# Antibody variants against a putative Fis-like DNA-binding protein

The target, a putative Fis-like DNA-binding protein from Gammaproteobacteria: MRRPTLQQSVEEAVNEYLDIMEDQPVRDLYEMVISQVEPSLLNCVKKHNRDNQSQMAIMLGINRATLRKKLRKYSLL

The starting antibody Fv: VH: QVQLVQSGAEVKKPGASVKVSCKASGYTRTESIINWVRQAPGQGLEWMGEINPLTPKPYYDEKFQGRVTMTRDTSISTAYMELSRLRSDDTAVYYCARRDFIPGYFEEYWGQGTTVTVSS VL: DIQMTQSPSFLSASVGDRVTITCRASQSIGKLVAWYQQKPEKAPKRLIYKASNLLSGVPSRFSGSGSGTEFTLTISSLQPEDFATYYCQQNKEFPLTFGQGTKLEIK

Backbone model:
């Protein structure tokens, strides 16, 4: 109960960012959030599965082609 | 106390490229917005673009699109602006400006400027 | 692009005077304007953001006001160190355009 949930953590981070950026344009917020979260998720799953991409894909609930695209996007291959 | 130190003056010929560096010293955060602004001799300020490390790509003024690339190397706290296919009207002082992501607090730091002279 | 037009382009005033510089935007920008001071051979310094908020360390003789399309920067009692060129900048949308500047001379 003392630790924020994942949802609360994202809300806090996004609201803080929007407050800081109140004096200028905000663009690409969706991709900004995704690009901060996805590498951490992939790294955790990668370590847990010892880089087995089939097992990683099953754990993430995405197909292997999608997984490889995301791994390449963040230079995690 | 954050300080921004830019690379030294450059003299270039038309058609060449220049890459200006902007290094932050002191306590720095990797999550900072960098703006690039230039000023031709005797002229006003001209906004060139912005790099936000949290978004996928920089935003450039359309007049520089295709000729400018803004990048950063967080390992050495350095931002770069590269301008290609230089013309004489690119002669200017080029500034970097840095804004930290600090809640409830607005601070902005400027580099000392880099003079780029483009002449035949 | 949003154009920012400053007036006057050049201003001469005496120490102690009240000085007002105006900036007009080509379309409504709410309060999303910044004001900068630039002394000769120096980098610009932001004085004000969101039309009226002073940055830390900016003397209280500086103030800003306005919304929509018309904005002002006021120096309530001009000091010798206020000799500089002043720029407004719209912060509503990219590109973040500057006004052409107002050069302030101290008599």
């Amino acid at each position: 109960m003392r630790r924020p949930t994942l949802q609360q953590s994202v809300e806090e981070a996004v609201n803080e960012y929007l407050d800081i950026m109140e004096d200028q344009p905000v663009r690409d917020l969706y991709e900004m959030v995704i690009s901060q979260v996805e590498p951490s998720l992939l790294n955790c799953v990668k370590k847990h599965n010892r880089d087995n991409q089939s097992q990683m894909a099953i754990m993430l609930g995405i197909n292997r082609a999608t997984l490889r695209k995301k791994l390449r996007k963040y230079s995690l291959l | 106390q954050v300080q921004l130190v830019q690379s030294g003056a450059e003299v270039k010929k038309p058609g060449a490229s220049v890459k200006v560096s902007c290094k932050a010293s002191g306590y720095t955060r990797t999550e900072s917005i960098i703006n690039w602004v230039r000023q031709a001799p005797g002229q006003g300020l001209e906004w060139m673009g912005e790099i936000n490390p949290l978004t996928p790509k920089p935003y450039y003024d359309e007049k520089f699109q295709g000729r400018v690339t803004m990048t950063r190397d967080t390992s050495i706290s350095t931002a770069y602006m590269e301008l290609s296919r230089l013309r004489s009207d690119d002669t200017a002082v080029y500034y970097c400006a840095r804004r930290d992501f600090i809640p409830g607090y607005f601070e902005e730091y400027w580099g000392q400027g880099t003079t780029v002279t483009v002449s035949s | 692009d949003i154009q920012m037009t400053q007036s006057p382009s050049f201003l001469s005033a005496s120490v102690g005077d009240r000085v007002t510089i105006t900036c007009r935007a080509s379309q409504s920008i709410g309060k999303l304007v910044a004001w900068y001071q630039q002394k000769p051979e120096k980098a610009p310094k932001r004085l004000i953001y969101k039309a009226s908020n002073l940055l830390s360390g900016v003397p209280s003789r500086f103030s800003g006001s306005g919304s929509g399309t018309e904005f002002t920067l006021t120096i309530s009692s001009l000091q010798p160190e206020d000799f500089a060129t002043y720029y407004c900048q719209q912060n509503k949308e990219f590109p973040l355009t500057f006004g052409q500047g107002t050069k302030l001379e101290i008599k």

The site comprises two helical stretches of the target, E16 to M21 and E31 to Q36, and the loop between them, which includes E22, D23, Q24, P25, R27 and D28. Antibody residues are marked heavy or light and numbered sequentially along each chain.

All structures and binding outcomes here are computed predictions, with nothing measured in the laboratory. Each round mutates the template, meaning the best design so far, beginning with the starting Fv.

## Round 1: light K50E

Q: Does light K50E, in CDR-L2, leave the antibody binding better or worse than the template?

A: Far worse, by prediction, so the template stays. Light K50 lies against target E22 and D23 and forms a salt bridge with E22. The mutant cannot be placed reliably on the target, but repulsion between glutamate and this acidic pair is a likely cause.

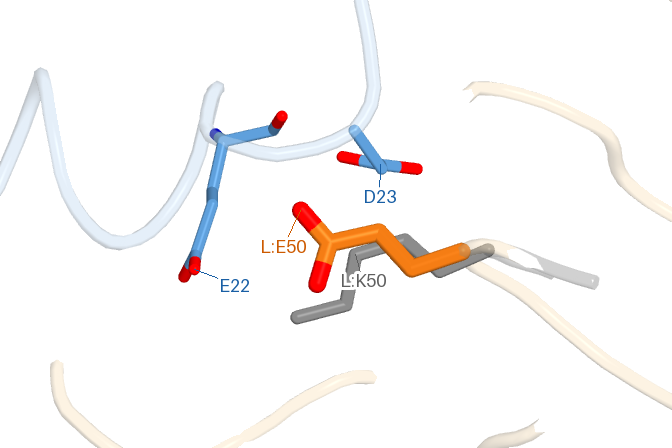
Light K50E beside target E22 and D23, with the old side chain in gray, the new one in orange and target residues in blue. In every panel, a dashed line is a polar contact in that particular model; only those that persist from model to model count as bonds in the text.

## Round 2: heavy P103M

Q: Does heavy P103M, in CDR-H3, represent an improvement in binding?

A: No, a large predicted regression, and proline is kept. It rests on target E16 and I20, whereas the methionine variant yields no trustworthy bound structure. Proline's compact ring may suit this helical surface, or its rigidity may hold CDR-H3 in shape.

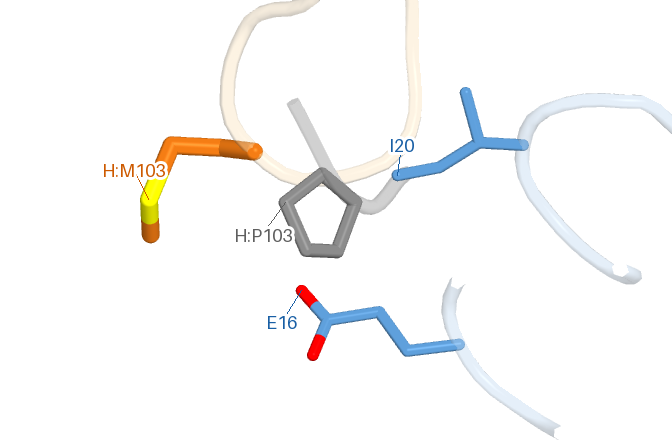
Heavy P103M with target E16 and I20.

## Round 3: light E93S

Q: Does the antibody bind better with light E93S, in CDR-L3?

A: No, predicted binding is about the same, and the template is unchanged. Both side chains only graze target P25, which probably explains why the charge matters little. A backbone hydrogen bond appears between heavy K57 and target R27, without evident benefit.

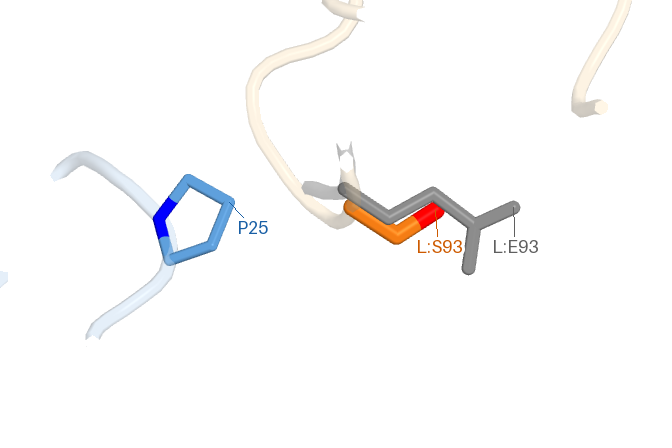
Light E93S with target P25.

## Round 4: heavy F101L

Q: Does heavy F101L, in CDR-H3, show enhanced affinity over the template?

A: Yes, predicted affinity is enhanced, and this variant becomes the template. Phenylalanine contacts target Y17 and I20, while leucine keeps only I20. Elsewhere, heavy F106 settles against target E22, and heavy E50 and R99 lose their hydrogen bonds to target Q24. These contacts do not readily explain the gain, though a smaller hydrophobic side chain may let the loop sit more comfortably.

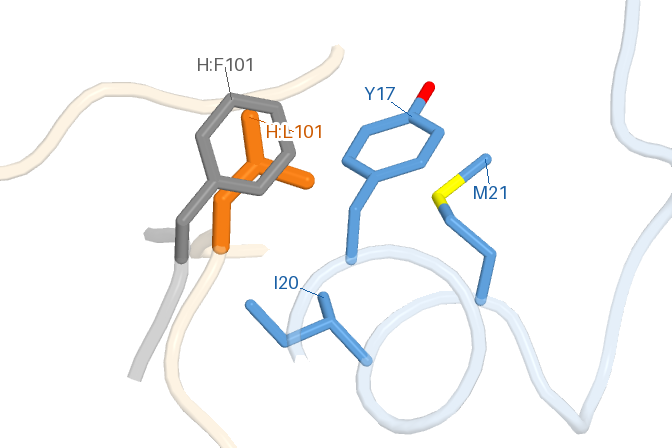
Heavy F101L with target Y17, I20 and M21.

## Round 5: heavy T55I

Q: How does heavy T55I, in CDR-H2, affect the thermodynamic favorability of binding?

A: It is predicted to go up, so the template now carries heavy F101L+T55I. Threonine hydrogen-bonds to target R27 and touches D28. Isoleucine gives up that bond but lies against target R27, D28 and M32, and its larger nonpolar surface plausibly suits the methionine and the arginine's carbon chain. Nearby, heavy E50 gains contact with target R27, and heavy P56 trades target D28 for S35.

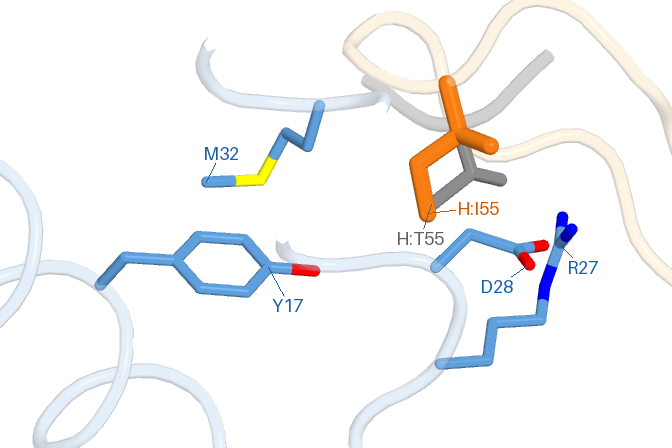
Heavy T55I with target Y17, R27, D28 and M32.

## Round 6: heavy P56G

Q: Were the antibody to carry heavy P56G, in CDR-H2, how would it fare against the target?

A: It is expected to fare worse than the template, which stays. Proline sits against target E31 and S35, while glycine makes no lasting contact. Removing the ring probably costs both contact surface and loop stiffness.

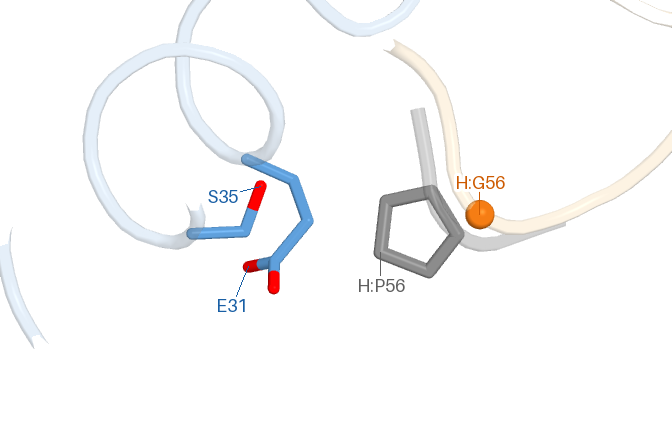
Heavy P56G with target E31 and S35.

## Round 7: heavy L101S

Q: Is binding better or worse with heavy L101S, in CDR-H3?

A: Worse, in the prediction, so leucine remains. Both residues touch target I20, so the difference presumably lies in the quality of that contact. Small, polar serine offers an isoleucine much less hydrophobic surface than leucine does.

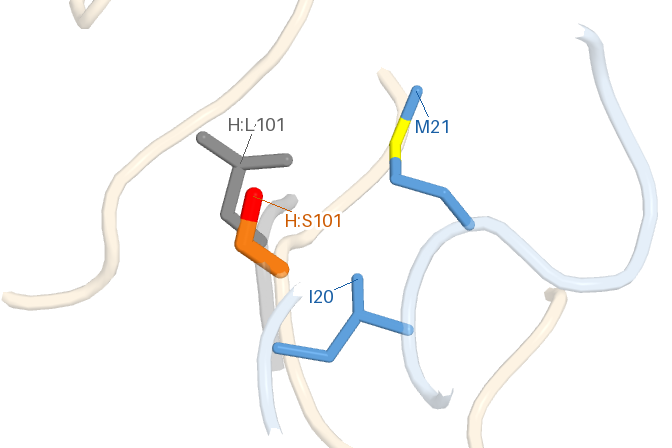
Heavy L101S with target I20 and M21.

## Round 8: light L96F

Q: Is light L96F, in CDR-L3, an improvement on the template?

A: No, it is a severe computed regression and is dropped. Leucine rests on target P25, whereas phenylalanine meets Q24 instead. Light L32 picks up target Q24 and P25, while target R27 loses its contacts with heavy I55 and E50, including the salt bridge to E50. The ring seems too bulky here, disturbing the fit of the target loop across both chains.

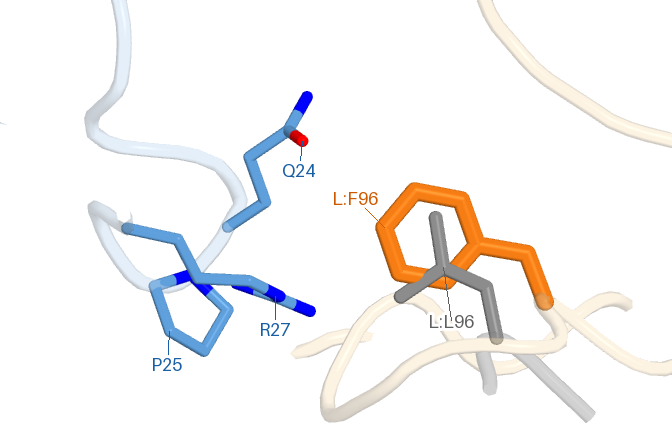
Light L96F with target Q24, P25 and R27.

## Round 9: light F94L

Q: Does light F94L, in CDR-L3, make the antibody bind better?

A: No, modelled binding is about the same, and the template keeps phenylalanine. Leucine preserves the contacts with target P25 and R27, suggesting that a sizeable hydrophobic side chain suffices without being aromatic.

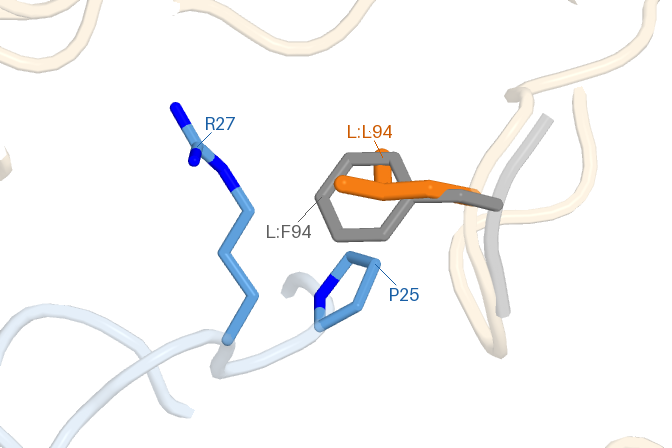
Light F94L with target P25 and R27.

## Round 10: heavy F106Y

Q: Is affinity enhanced by heavy F106Y, in CDR-H3?

A: No, predicted affinity is comparable, and the mutation is not carried forward. Either ring lies against target E22 and D23, and tyrosine adds a hydrogen bond to E22. That bond may only repay the cost of taking water away from the polar groups.

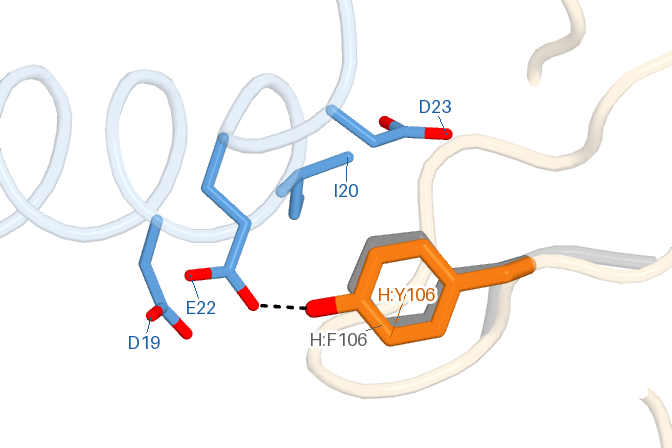
Heavy F106Y with target D19, I20, E22 and D23.

## Round 11: heavy L101M

Q: What does heavy L101M, in CDR-H3, do to the favorability of binding?

A: It is computed to be essentially unaffected, so leucine stays. Methionine keeps the contact with target I20 and also reaches Y17, as phenylalanine does. Across the residues tried here, reaching Y17 appears to matter less than being hydrophobic without a bulky ring.

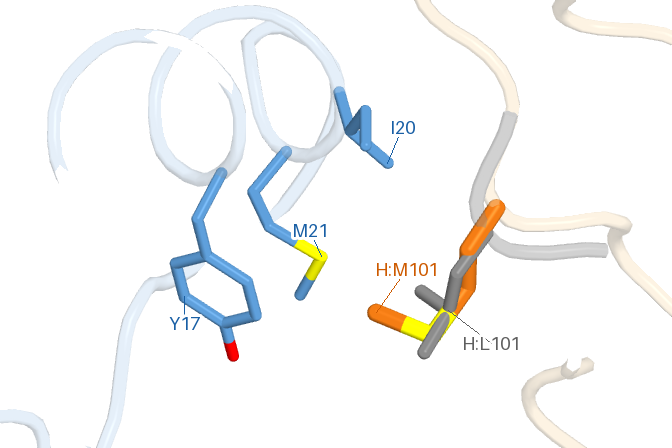
Heavy L101M with target Y17, I20 and M21.

## Round 12: heavy N52H

Q: How would the antibody fare with heavy N52H, in CDR-H2?

A: It is expected to be on par with the template, which is retained. Histidine, like asparagine, hydrogen-bonds to target Y17, and it also leans on that residue. Meanwhile, heavy L54 exchanges its contact with target Y17 for one with Q36, so gains and losses may cancel.

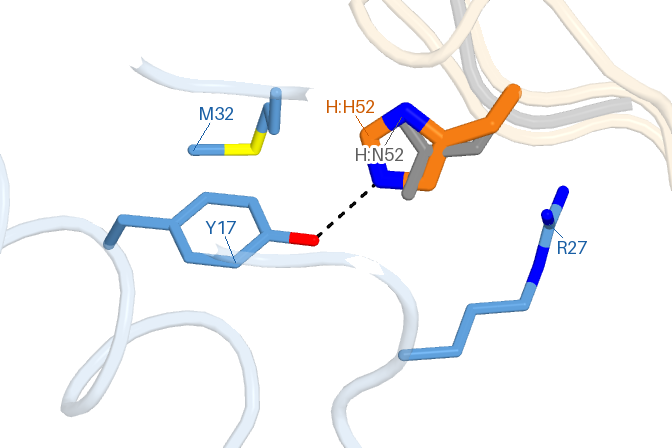
Heavy N52H with target Y17, R27 and M32.

## Round 13: heavy R99E

Q: Does heavy R99E, in CDR-H3, leave binding better or worse?

A: Far worse, as modelled, and arginine is kept. It forms a salt bridge with target D23 and a hydrogen bond to the backbone of target I20. Glutamate loses both and puts a negative charge near D23, which probably repels it. Target R27 also parts from heavy E50 and I55. Heavy Y59 gains hydrogen bonds to target D28 and the R27 backbone, evidently too little to compensate.

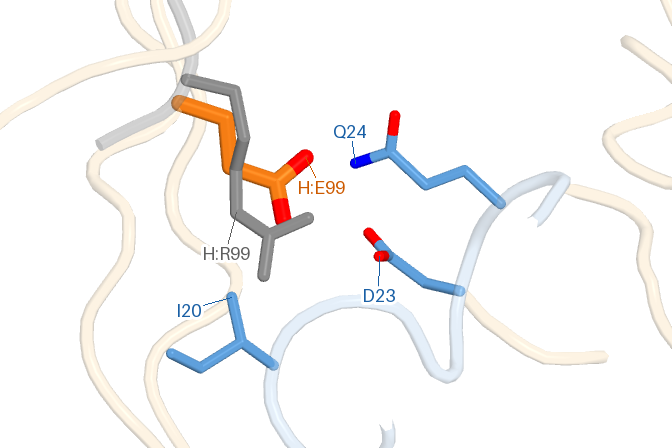
Heavy R99E with target I20, D23 and Q24.

## Round 14: heavy Y59T

Q: Does heavy Y59T, in CDR-H2, improve binding?

A: No, the prediction is a regression, and the template stands. Tyrosine lies along target R27, while threonine hydrogen-bonds to it instead. Heavy E50 loses its packing and salt bridge with that arginine, and heavy P56 loses target S35. The ring may help hold R27 where heavy E50 can pair with it.

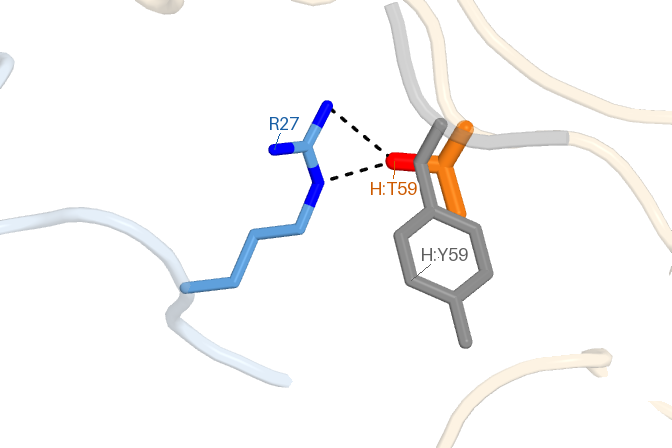
Heavy Y59T with target R27.

## Round 15: light F94S

Q: Does the antibody bind better with light F94S, in CDR-L3?

A: No, predicted binding is worse, so phenylalanine remains. The ring rests against target P25 and R27, which serine scarcely reaches, and heavy E50 also loses its packing against R27. Since leucine is tolerated here, the loss of hydrophobic bulk is the likely cause.

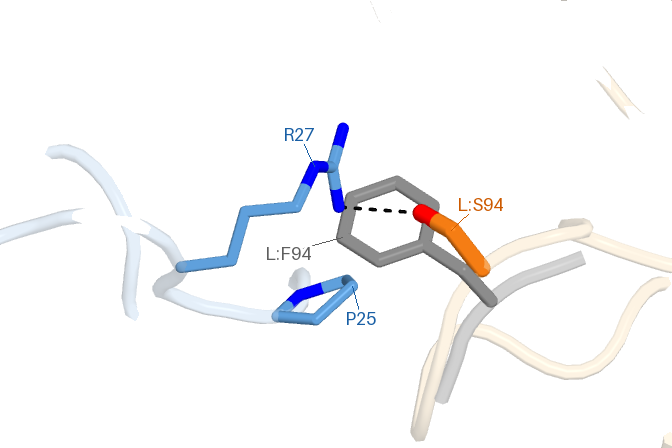
Light F94S with target P25 and R27.

## The resulting design

The best design overall is heavy F101L+T55I, the template since round 5. It is predicted to bind far better than the starting Fv, and its interface is modelled with confidence.

Its sequence: VH: QVQLVQSGAEVKKPGASVKVSCKASGYTRTESIINWVRQAPGQGLEWMGEINPLIPKPYYDEKFQGRVTMTRDTSISTAYMELSRLRSDDTAVYYCARRDLIPGYFEEYWGQGTTVTVSS VL: DIQMTQSPSFLSASVGDRVTITCRASQSIGKLVAWYQQKPEKAPKRLIYKASNLLSGVPSRFSGSGSGTEFTLTISSLQPEDFATYYCQQNKEFPLTFGQGTKLEIK

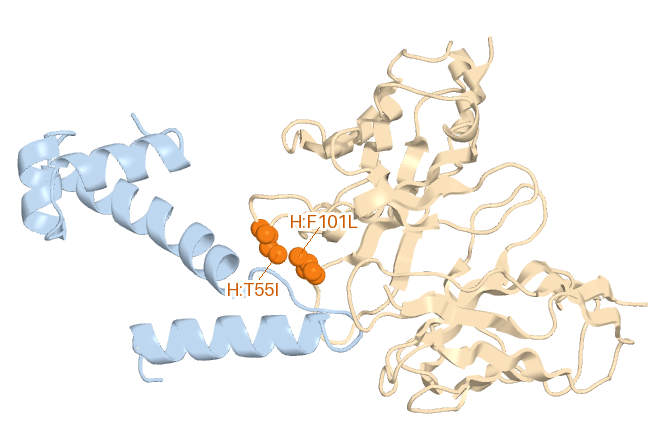
The whole final complex, with the target in pale blue, the antibody in pale orange and the side chains of heavy F101L+T55I as orange spheres.

## What this target wants from a binder

The predictions favor positive charge facing target E22 and D23, supplied by light K50 and heavy R99. Light R46 also pairs with D23, though it is not varied here. Against target I20, they favor a hydrophobic, nonaromatic side chain at heavy 101, either leucine or methionine, together with proline at heavy 103.

Along the stretch from target R27 to S35, the predictions favor close packing: isoleucine at heavy 55, proline at heavy 56 and tyrosine at heavy 59, with heavy E50 forming a salt bridge to R27. Target P25 is best served by leucine at light 96 and by phenylalanine or leucine at light 94. There is latitude for glutamate or serine at light 93, asparagine or histidine at heavy 52, and phenylalanine or tyrosine at heavy 106.

The changes to avoid most, on these predictions, are glutamate at light 50 or heavy 99, methionine at heavy 103 and phenylalanine at light 96. Shrinking heavy 56, 59 or 101, or light 94, to glycine or a small polar residue is also disfavored. An added hydrogen bond alone is no reason to expect tighter binding to this target.